Designing a nanobody against yeast YDL144C

How does a binder grip a surface where small nonpolar patches and exposed backbone lie among charged side chains? This site on YDL144C, an uncharacterized Saccharomyces cerevisiae protein, poses that problem across helices and adjoining loops. All structures and binding changes here are computed, reflecting how a prediction model rates each variant's interface.

Target sequence: MSRILVIGAGGVGVITALSLWLKKESDVSLVVRSDYDRVLKHGYTIESCDYGRLEGWRPHHIYSSVEDAASAADNQGYNYIVVTTKNIIDGPVNSRVSNIIRPVLEKNKELHGPQLTTHILLVQNGIDIEKEIWAEFPREQYRYTVLSGIQLIGSTKIGSGHISQVGQDHLSCGAFDPQDAAAIQAANDFVRMYSNEGQNFVEFDPRVRYSRWKKLLYNAAINTSTALVGLDVPRCLEFGVNKKSTEIEVFHPAMREIIAIAASEGIIIEEEFITMFTEITRKKVFKPSMCVDCEKGQLMELEVILGNPIRIAKRNGVATPTLSILYNLLVLVQAKLKERKGLLKFDEKTATLVDE

Starting nanobody: EVQLVESGGGLVKPGGSLRLSCAASGFTFSSYAAAWFRQAPGKEREFVSAISSGGSTTYADSVKGRFTISRDNAKNSLYLQMNSLRAEDTAVYYCAAKYSKTYRWGQYDYWGQGTLVTVSS

Co-folded model of the target and the binder:
Amino acid sequence: MSRILVIGAGGVGVITALSLWLKKESDVSLVVRSDYDRVLKHGYTIESCDYGRLEGWRPHHIYSSVEDAASAADNQGYNYIVVTTKNIIDGPVNSRVSNIIRPVLEKNKELHGPQLTTHILLVQNGIDIEKEIWAEFPREQYRYTVLSGIQLIGSTKIGSGHISQVGQDHLSCGAFDPQDAAAIQAANDFVRMYSNEGQNFVEFDPRVRYSRWKKLLYNAAINTSTALVGLDVPRCLEFGVNKKSTEIEVFHPAMREIIAIAASEGIIIEEEFITMFTEITRKKVFKPSMCVDCEKGQLMELEVILGNPIRIAKRNGVATPTLSILYNLLVLVQAKLKERKGLLKFDEKTATLVDE
Amino acid sequence: EVQLVESGGGLVKPGGSLRLSCAASGFTFSSYAAAWFRQAPGKEREFVSAISSGGSTTYADSVKGRFTISRDNAKNSLYLQMNSLRAEDTAVYYCAAKYSKTYRWGQYDYWGQGTLVTVSS
């Protein structure tokens, strides 16, 4: 029976833990930070289009921190670490994925040495998100794989200990290194453990980098634009000059730039996806996740969605005029959010940043 | 032994045309995506165009409408038809290939040694 630690107790993380728990093939632990006391006492209330209504639900174990999950007296080592948190690489250092997962990797190594391979599943947006893990954990010292989860789900925390899932759960899971047989096997095993036949849709993804670059068409063009202006997709499209300028002058050029960057890395995405992603939410009056995060005063996943592709473009000689404007304006929005959170201070008397 | 060998470079006047070829050997070319890159003297290498194993194409904005990438899997060859050439197209052009059945991280797997294109009056 696999021991699974789910890190992040937002709408995605809780539904991930629930799906694994319902399958009855896994020992499921969940890290619950701000809601820990409430969930410990009362459990979760879950209203799920896939799994029905549950009251008082907990996974097999809950912890208030990753450190507590790692140091628990009955911890026998985790086979999987599932990371569902936002990946804010320009945020506080302790929020970096490598720092978040380090206590578990160190404990697994202490308990089992090289005999336990830790499978790190990143259920986060963006590209090049696995590189931090490879850089921080040398293969000579640690036994692990890095897996990609692309999850399309309409699941939201609507209150302390209360989850509402209105969009069916779709998960694509694969290995970041397609030549790593252990990673491929671990991804296939996770698909099996996550599948609740007829209740969700989950599949093995043999082309993780293609899938992430393809999803980036939407994230880099639409999530970013809506976050910048605070509008849903239909409003962005209807408010454009002649009801056309947003898609013709912003969305499509940004998506073409992503396609060219991906092609410069040998990943060829068909241009028909430009139309598909422009249309998929044209009639859906809701705000994409980056827009929602910005409105909640939360930091955006700016670097993994825009920063990383722009850095690749510079390396490969791909012009990015549209993405660069979006990125530089959103850098200012991100700085505004950091200032409101106390992570950045501006001295108004000198008109300069205060270095901390 | 894997090889990619470019040919067809040369001197051409502005507004002229050239056709570049790249002969692939030592691997199953039809299972690979292929691309052209170029590097002008004193500048960084830049992406020009790519074609998937299935024939889908992508172009850098600077060459779109003037350049056409194509492949002939039976001849293990990649081509670049360059029309309406400009002085800024002067560069060494490189052929590259990447295995397309599963995508690894990083750049193209195989590279040629390049062929020089000079666009000058």

Numbering is sequential along each chain. Every residue mentioned above position 121 is the target's, and the rest are the binder's. Each design mutates the incumbent, the best design so far, and is compared with it.

1. Q: What follows from S to D at position 31, S to P at position 100 and Y to W at position 108? S31 has no stable partner, S100 grazes R207, and Y108 lies against S264, E265 and G266, hydrogen-bonding to the backbone of A263 and G266.

A: Predicted binding is essentially unchanged, and the start remains the incumbent. D31 and P100 make no lasting contact, while W108 bonds to the S264 backbone instead. Opposing effects could be cancelling.

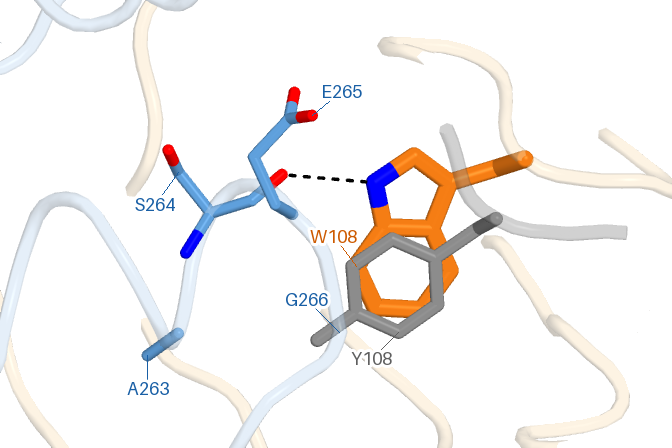
Y to W at position 108, with the old side chain gray, the new one orange, and target A263, S264, E265 and G266 blue. The close-ups each come from a single predicted structure, whose polar contacts are dashed; some don't hold up in repeat predictions, and the text doesn't count them.

2. Q: A33, in CDR1, lightly brushes G266 and I268. What does A to H at position 33 do?

A: The design scores far below the incumbent. H33 rests against I268, while CDR3 loses packing on P178 and R209. The bulky ring may shift how that loop sits.

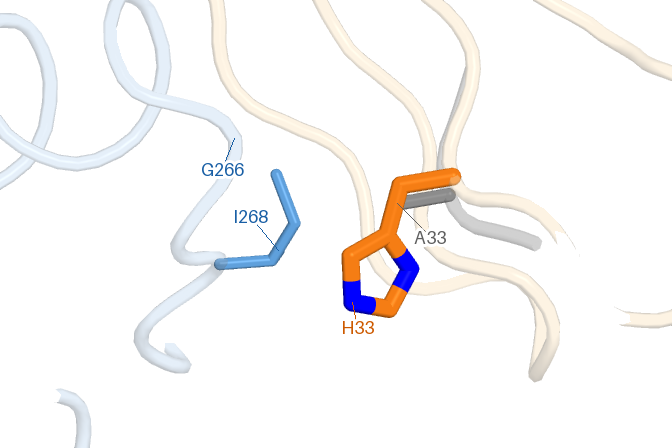
A to H at position 33, beside target G266 and I268.

3. Q: What about S to R at position 56, A to V at position 60 and G to H at position 106? S56 grazes I268 and E270, A60 has no regular partner, and G106 just reaches R209 and E265.

A: Predicted binding is greatly reduced. The model cannot place this binder reliably, so contacts cannot explain the loss.

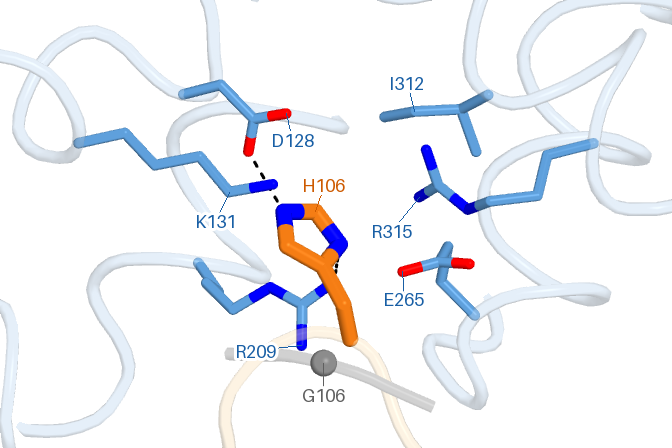
G to H at position 106, with target residues including K131, R209 and E265.

4. Q: How does A to V at position 33 fare with G to H at position 106? A33 skims G266 and I268, as G106 does R209 and E265.

A: The modelled interaction gets weaker. V33 meets G266 and H106 hydrogen-bonds to K131, but binder K98 leaves G266 and sits near the similarly charged R209. That repulsion may contribute.

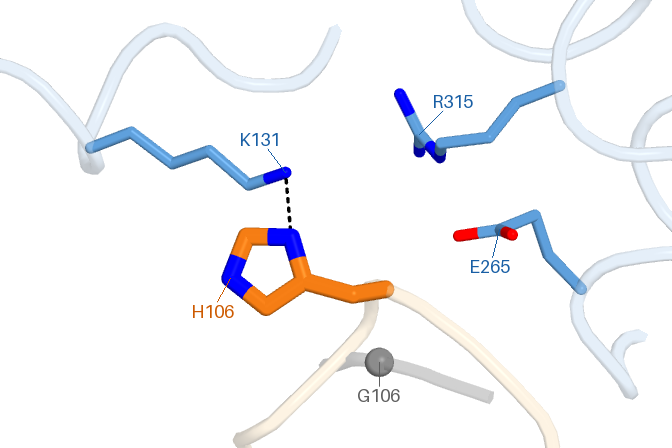
G to H at position 106, near target K131, E265 and R315.

5. Q: S31, in CDR1, makes no persistent target contact. What happens with S to D at position 31 alone?

A: Predicted binding is improved, and D31 is carried forward. It has no stable partner either, although binder W105 gains a hydrogen bond to E130. Any benefit is probably indirect, and the contacts leave its cause unclear.

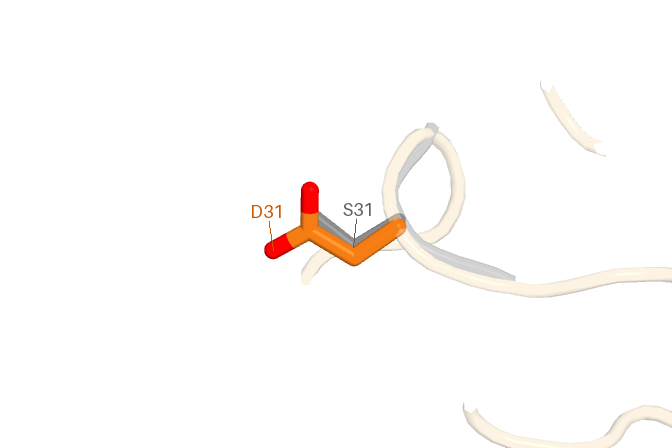
S to D at position 31, with no target residue close enough to draw.

6. Q: What comes of A to V at position 33, S to R at position 56 and W to Y at position 105? A33 brushes G266 and I268, and S56 brushes I268 and E270. W105 bonds to E130 and lies against K131, W134 and R209.

A: The design scores about level with the incumbent, which stays. V33 contacts G266 and I268, R56 forms a salt bridge with E270, and Y105 keeps tryptophan's packing partners while bonding to K131. An exposed salt bridge may barely repay the cost of displacing water.

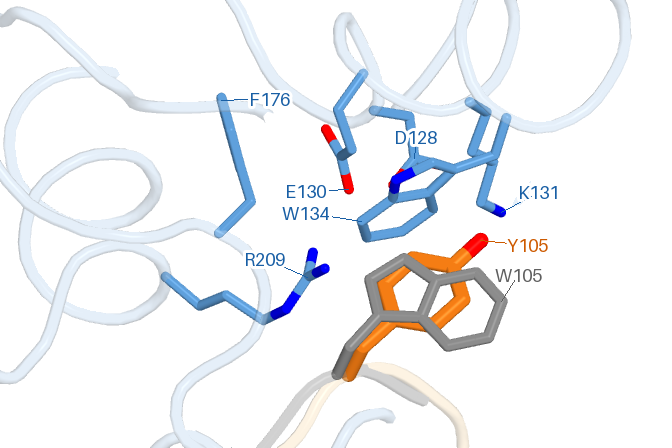
W to Y at position 105, among target residues including E130, K131, W134 and R209.

7. Q: Suppose S to R at position 56 accompanies Y to W at position 108? S56 skims I268 and E270, while Y108 covers S264 through G266 and bonds to the A263 backbone.

A: The modelled interaction gets much weaker. R56 pairs with E270 and E272, W108 bonds to the S264 backbone, and binder K98 loses its packing on E265 and G266. The larger ring may fit this stretch poorly, though its effect is not isolated.

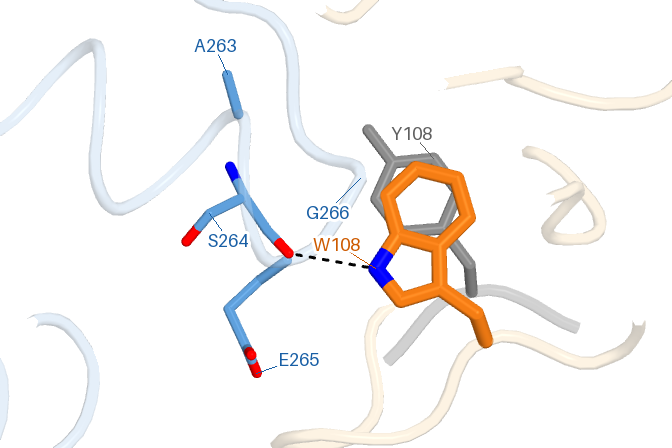
Y to W at position 108, against target A263 through G266.

8. Q: How do W to Y at position 105 and G to H at position 106 combine? W105 bonds to E130 and contacts K131, W134 and R209, while G106 grazes R209 and E265.

A: This pair scores far below the incumbent. Y105 rests on E130, K131 and W134 without the hydrogen bond or R209 contact, and H106 hardly reaches E265. T102, Y103 and R104 also lose contacts, suggesting a disturbed CDR3.

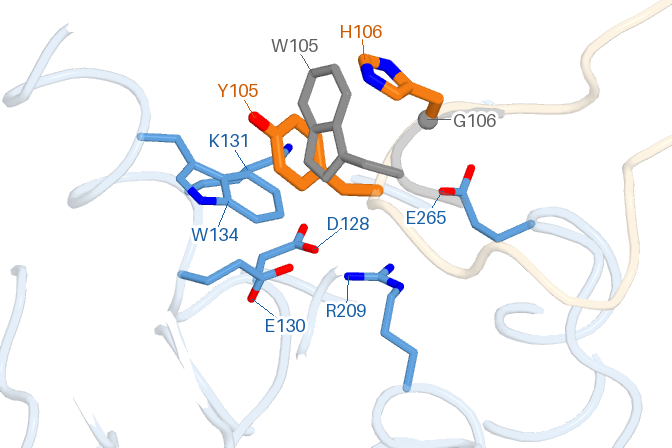
W to Y at position 105 and G to H at position 106, with the old binder overlaid on the new pose near target K131, W134, R209 and E265.

9. Q: What results from A to V at position 33, T to V at position 58 and G to H at position 106? T58 sits on I259, A260 and A263. A33 only brushes G266 and I268, and G106 only brushes R209 and E265.

A: Predicted binding holds about steady, so nothing is kept. V33 contacts G266 and I268, V58 adds I268 to threonine's partners, and H106 bonds to D128 and, through backbone, E265. Gains and losses may offset each other.

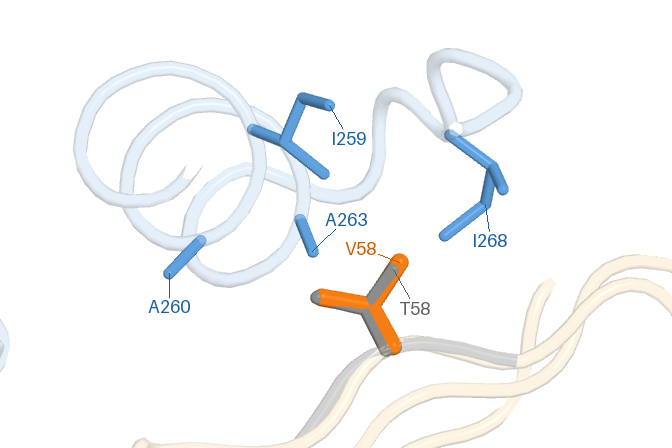
T to V at position 58, beside target I259, A260, A263 and I268.

10. Q: What does G to H at position 106 do alone, given glycine's faint contact with R209 and E265?

A: Predicted binding is sharply reduced. H106 only grazes K131 and R209, while K98 loses its packing on E265 and W105 its bond to E130. Glycine's small size or backbone freedom probably suits this loop, and the accompanying mutations in design 9 may compensate for its loss.

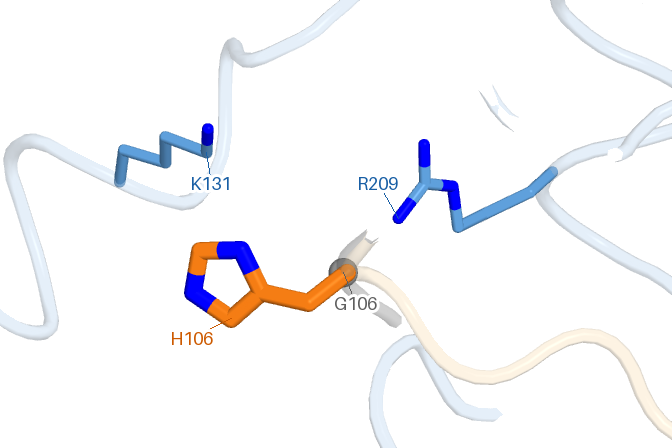
G to H at position 106, near target K131 and R209.

11. Q: What about T to V at position 58 with D to E at position 61? T58, in CDR2, contacts I259, A260 and A263, while framework D61 has no stable partner.

A: The design scores above the incumbent and replaces it. V58 keeps the same partners, E61 makes no lasting contact, and W105 loses its bond to E130. Exchanging a hydroxyl for a methyl plausibly suits this nonpolar helix face, but neither mutation is tested alone.

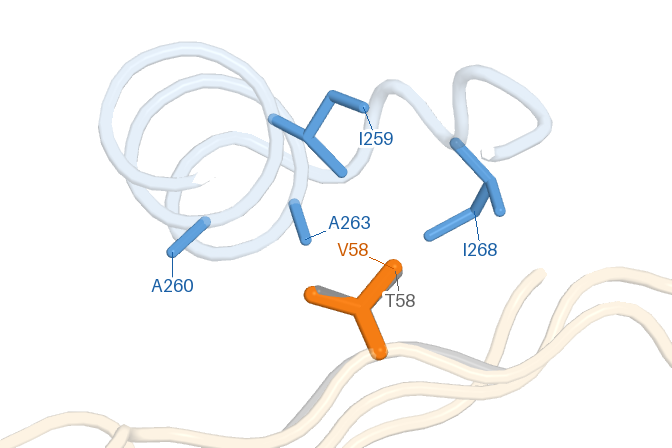
T to V at position 58, with target I259, A260, A263 and I268.

12. Q: How does G to H at position 106 fare with Y to W at position 108? G106 skims E265, and Y108 covers S264 through G266, bonding to the backbone of A263 and G266.

A: The modelled interaction weakens. H106 finds no steady partner and W108 again bonds to the S264 backbone. K98 and Q107 gain hydrogen bonds, which apparently fail to make up for replacing glycine and tyrosine.

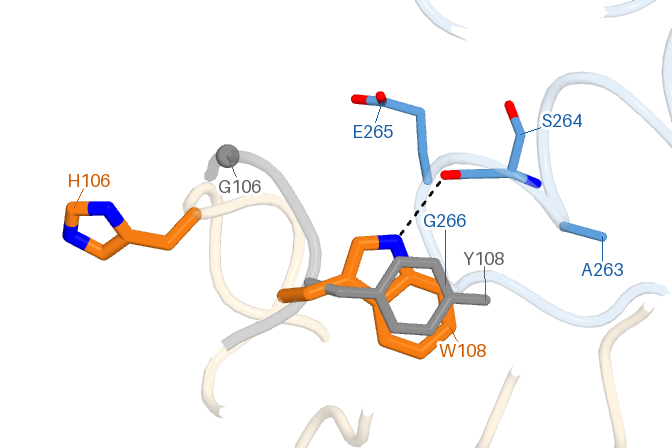
Y to W at position 108 and G to H at position 106, beside target A263 through G266.

13. Q: A33 still grazes G266 and I268. What does A to V at position 33 do by itself?

A: Predicted binding is roughly unchanged, and alanine stays. V33 and V58 both settle against I268, but T102 loses P178 and Y103 loses Y210 and I267. This looks like an even trade.

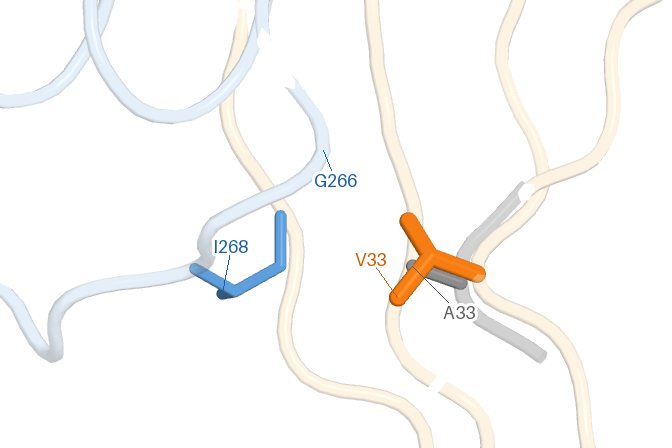
A to V at position 33, next to target G266 and I268.

14. Q: W105 now lies against K131, W134 and R209. What follows from W to M at position 105?

A: The modelled interaction gets stronger, and M105 joins the incumbent. It contacts W134, D177 and R209. A flexible, nonpolar chain may fit among these residues more easily than a rigid ring.

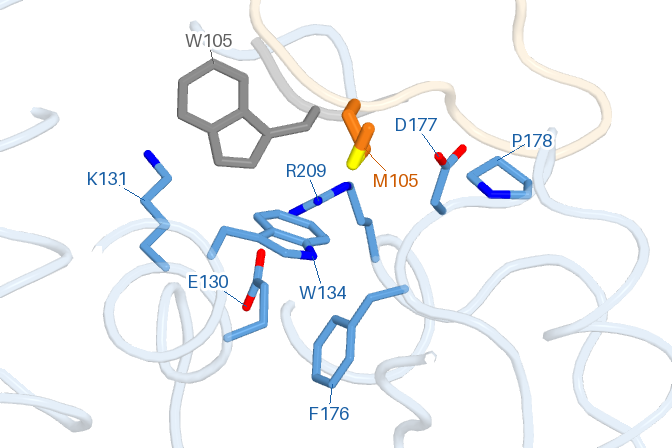
W to M at position 105, among target residues including K131, W134, D177 and R209.

15. Q: What happens with A to V at position 33 and K to R at position 98? A33 brushes G266 and I268, and K98 rests on E265 and G266.

A: The design scores far below the incumbent. V33 meets I268, while R98 keeps G266, loses E265 and approaches the positive R209. Since V33 alone changes little in design 13, arginine is the likelier cause, perhaps through repulsion.

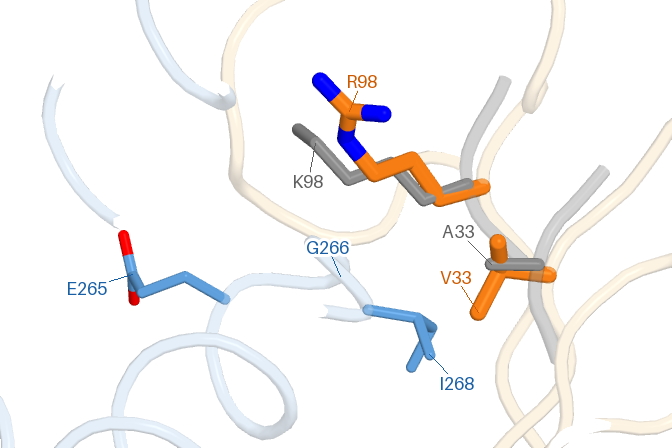
K to R at position 98 and A to V at position 33, near target E265, G266 and I268.

The best overall is design 14, which carries D31, V58, E61 and M105. It scores far above the start, and its interface is predicted with confidence.

Final sequence: EVQLVESGGGLVKPGGSLRLSCAASGFTFSDYAAAWFRQAPGKEREFVSAISSGGSTVYAESVKGRFTISRDNAKNSLYLQMNSLRAEDTAVYYCAAKYSKTYRMGQYDYWGQGTLVTVSS

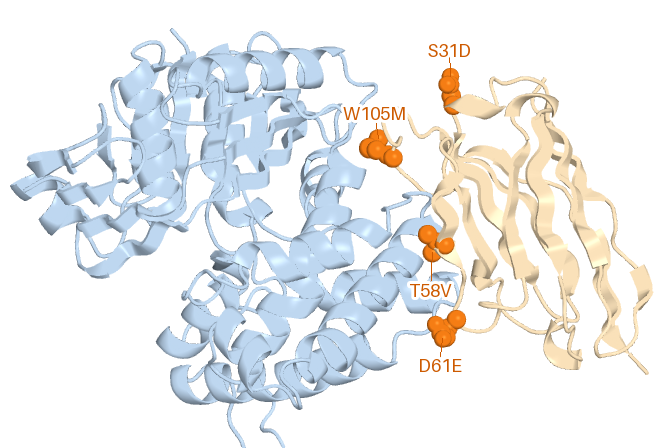
The final complex, with the target pale blue, the binder pale orange and the side chains that differ from the start as orange spheres.

The predictions favor close packing along the target stretch from I259 to I268. Nonpolar V58 covers the helix face, Y108 bonds to the A263 backbone, and K98 lies against E265 and G266. Framework F37 and F47 meet S264, S52 meets I268, and Y103 spans R207, Y210, G266 and I267, though no design tests those residues. Beside target W134, flexible methionine is preferred at position 105. Aspartate is favored at position 31 despite making no steady contact.

The predictions also favor keeping glycine at 106 and a small residue at 33, and argue against histidine at either. Tryptophan at 108 and arginine at 98 look unfavorable, although both appear only alongside other mutations. Extra hydrogen bonds and salt bridges do not reliably improve predicted binding here.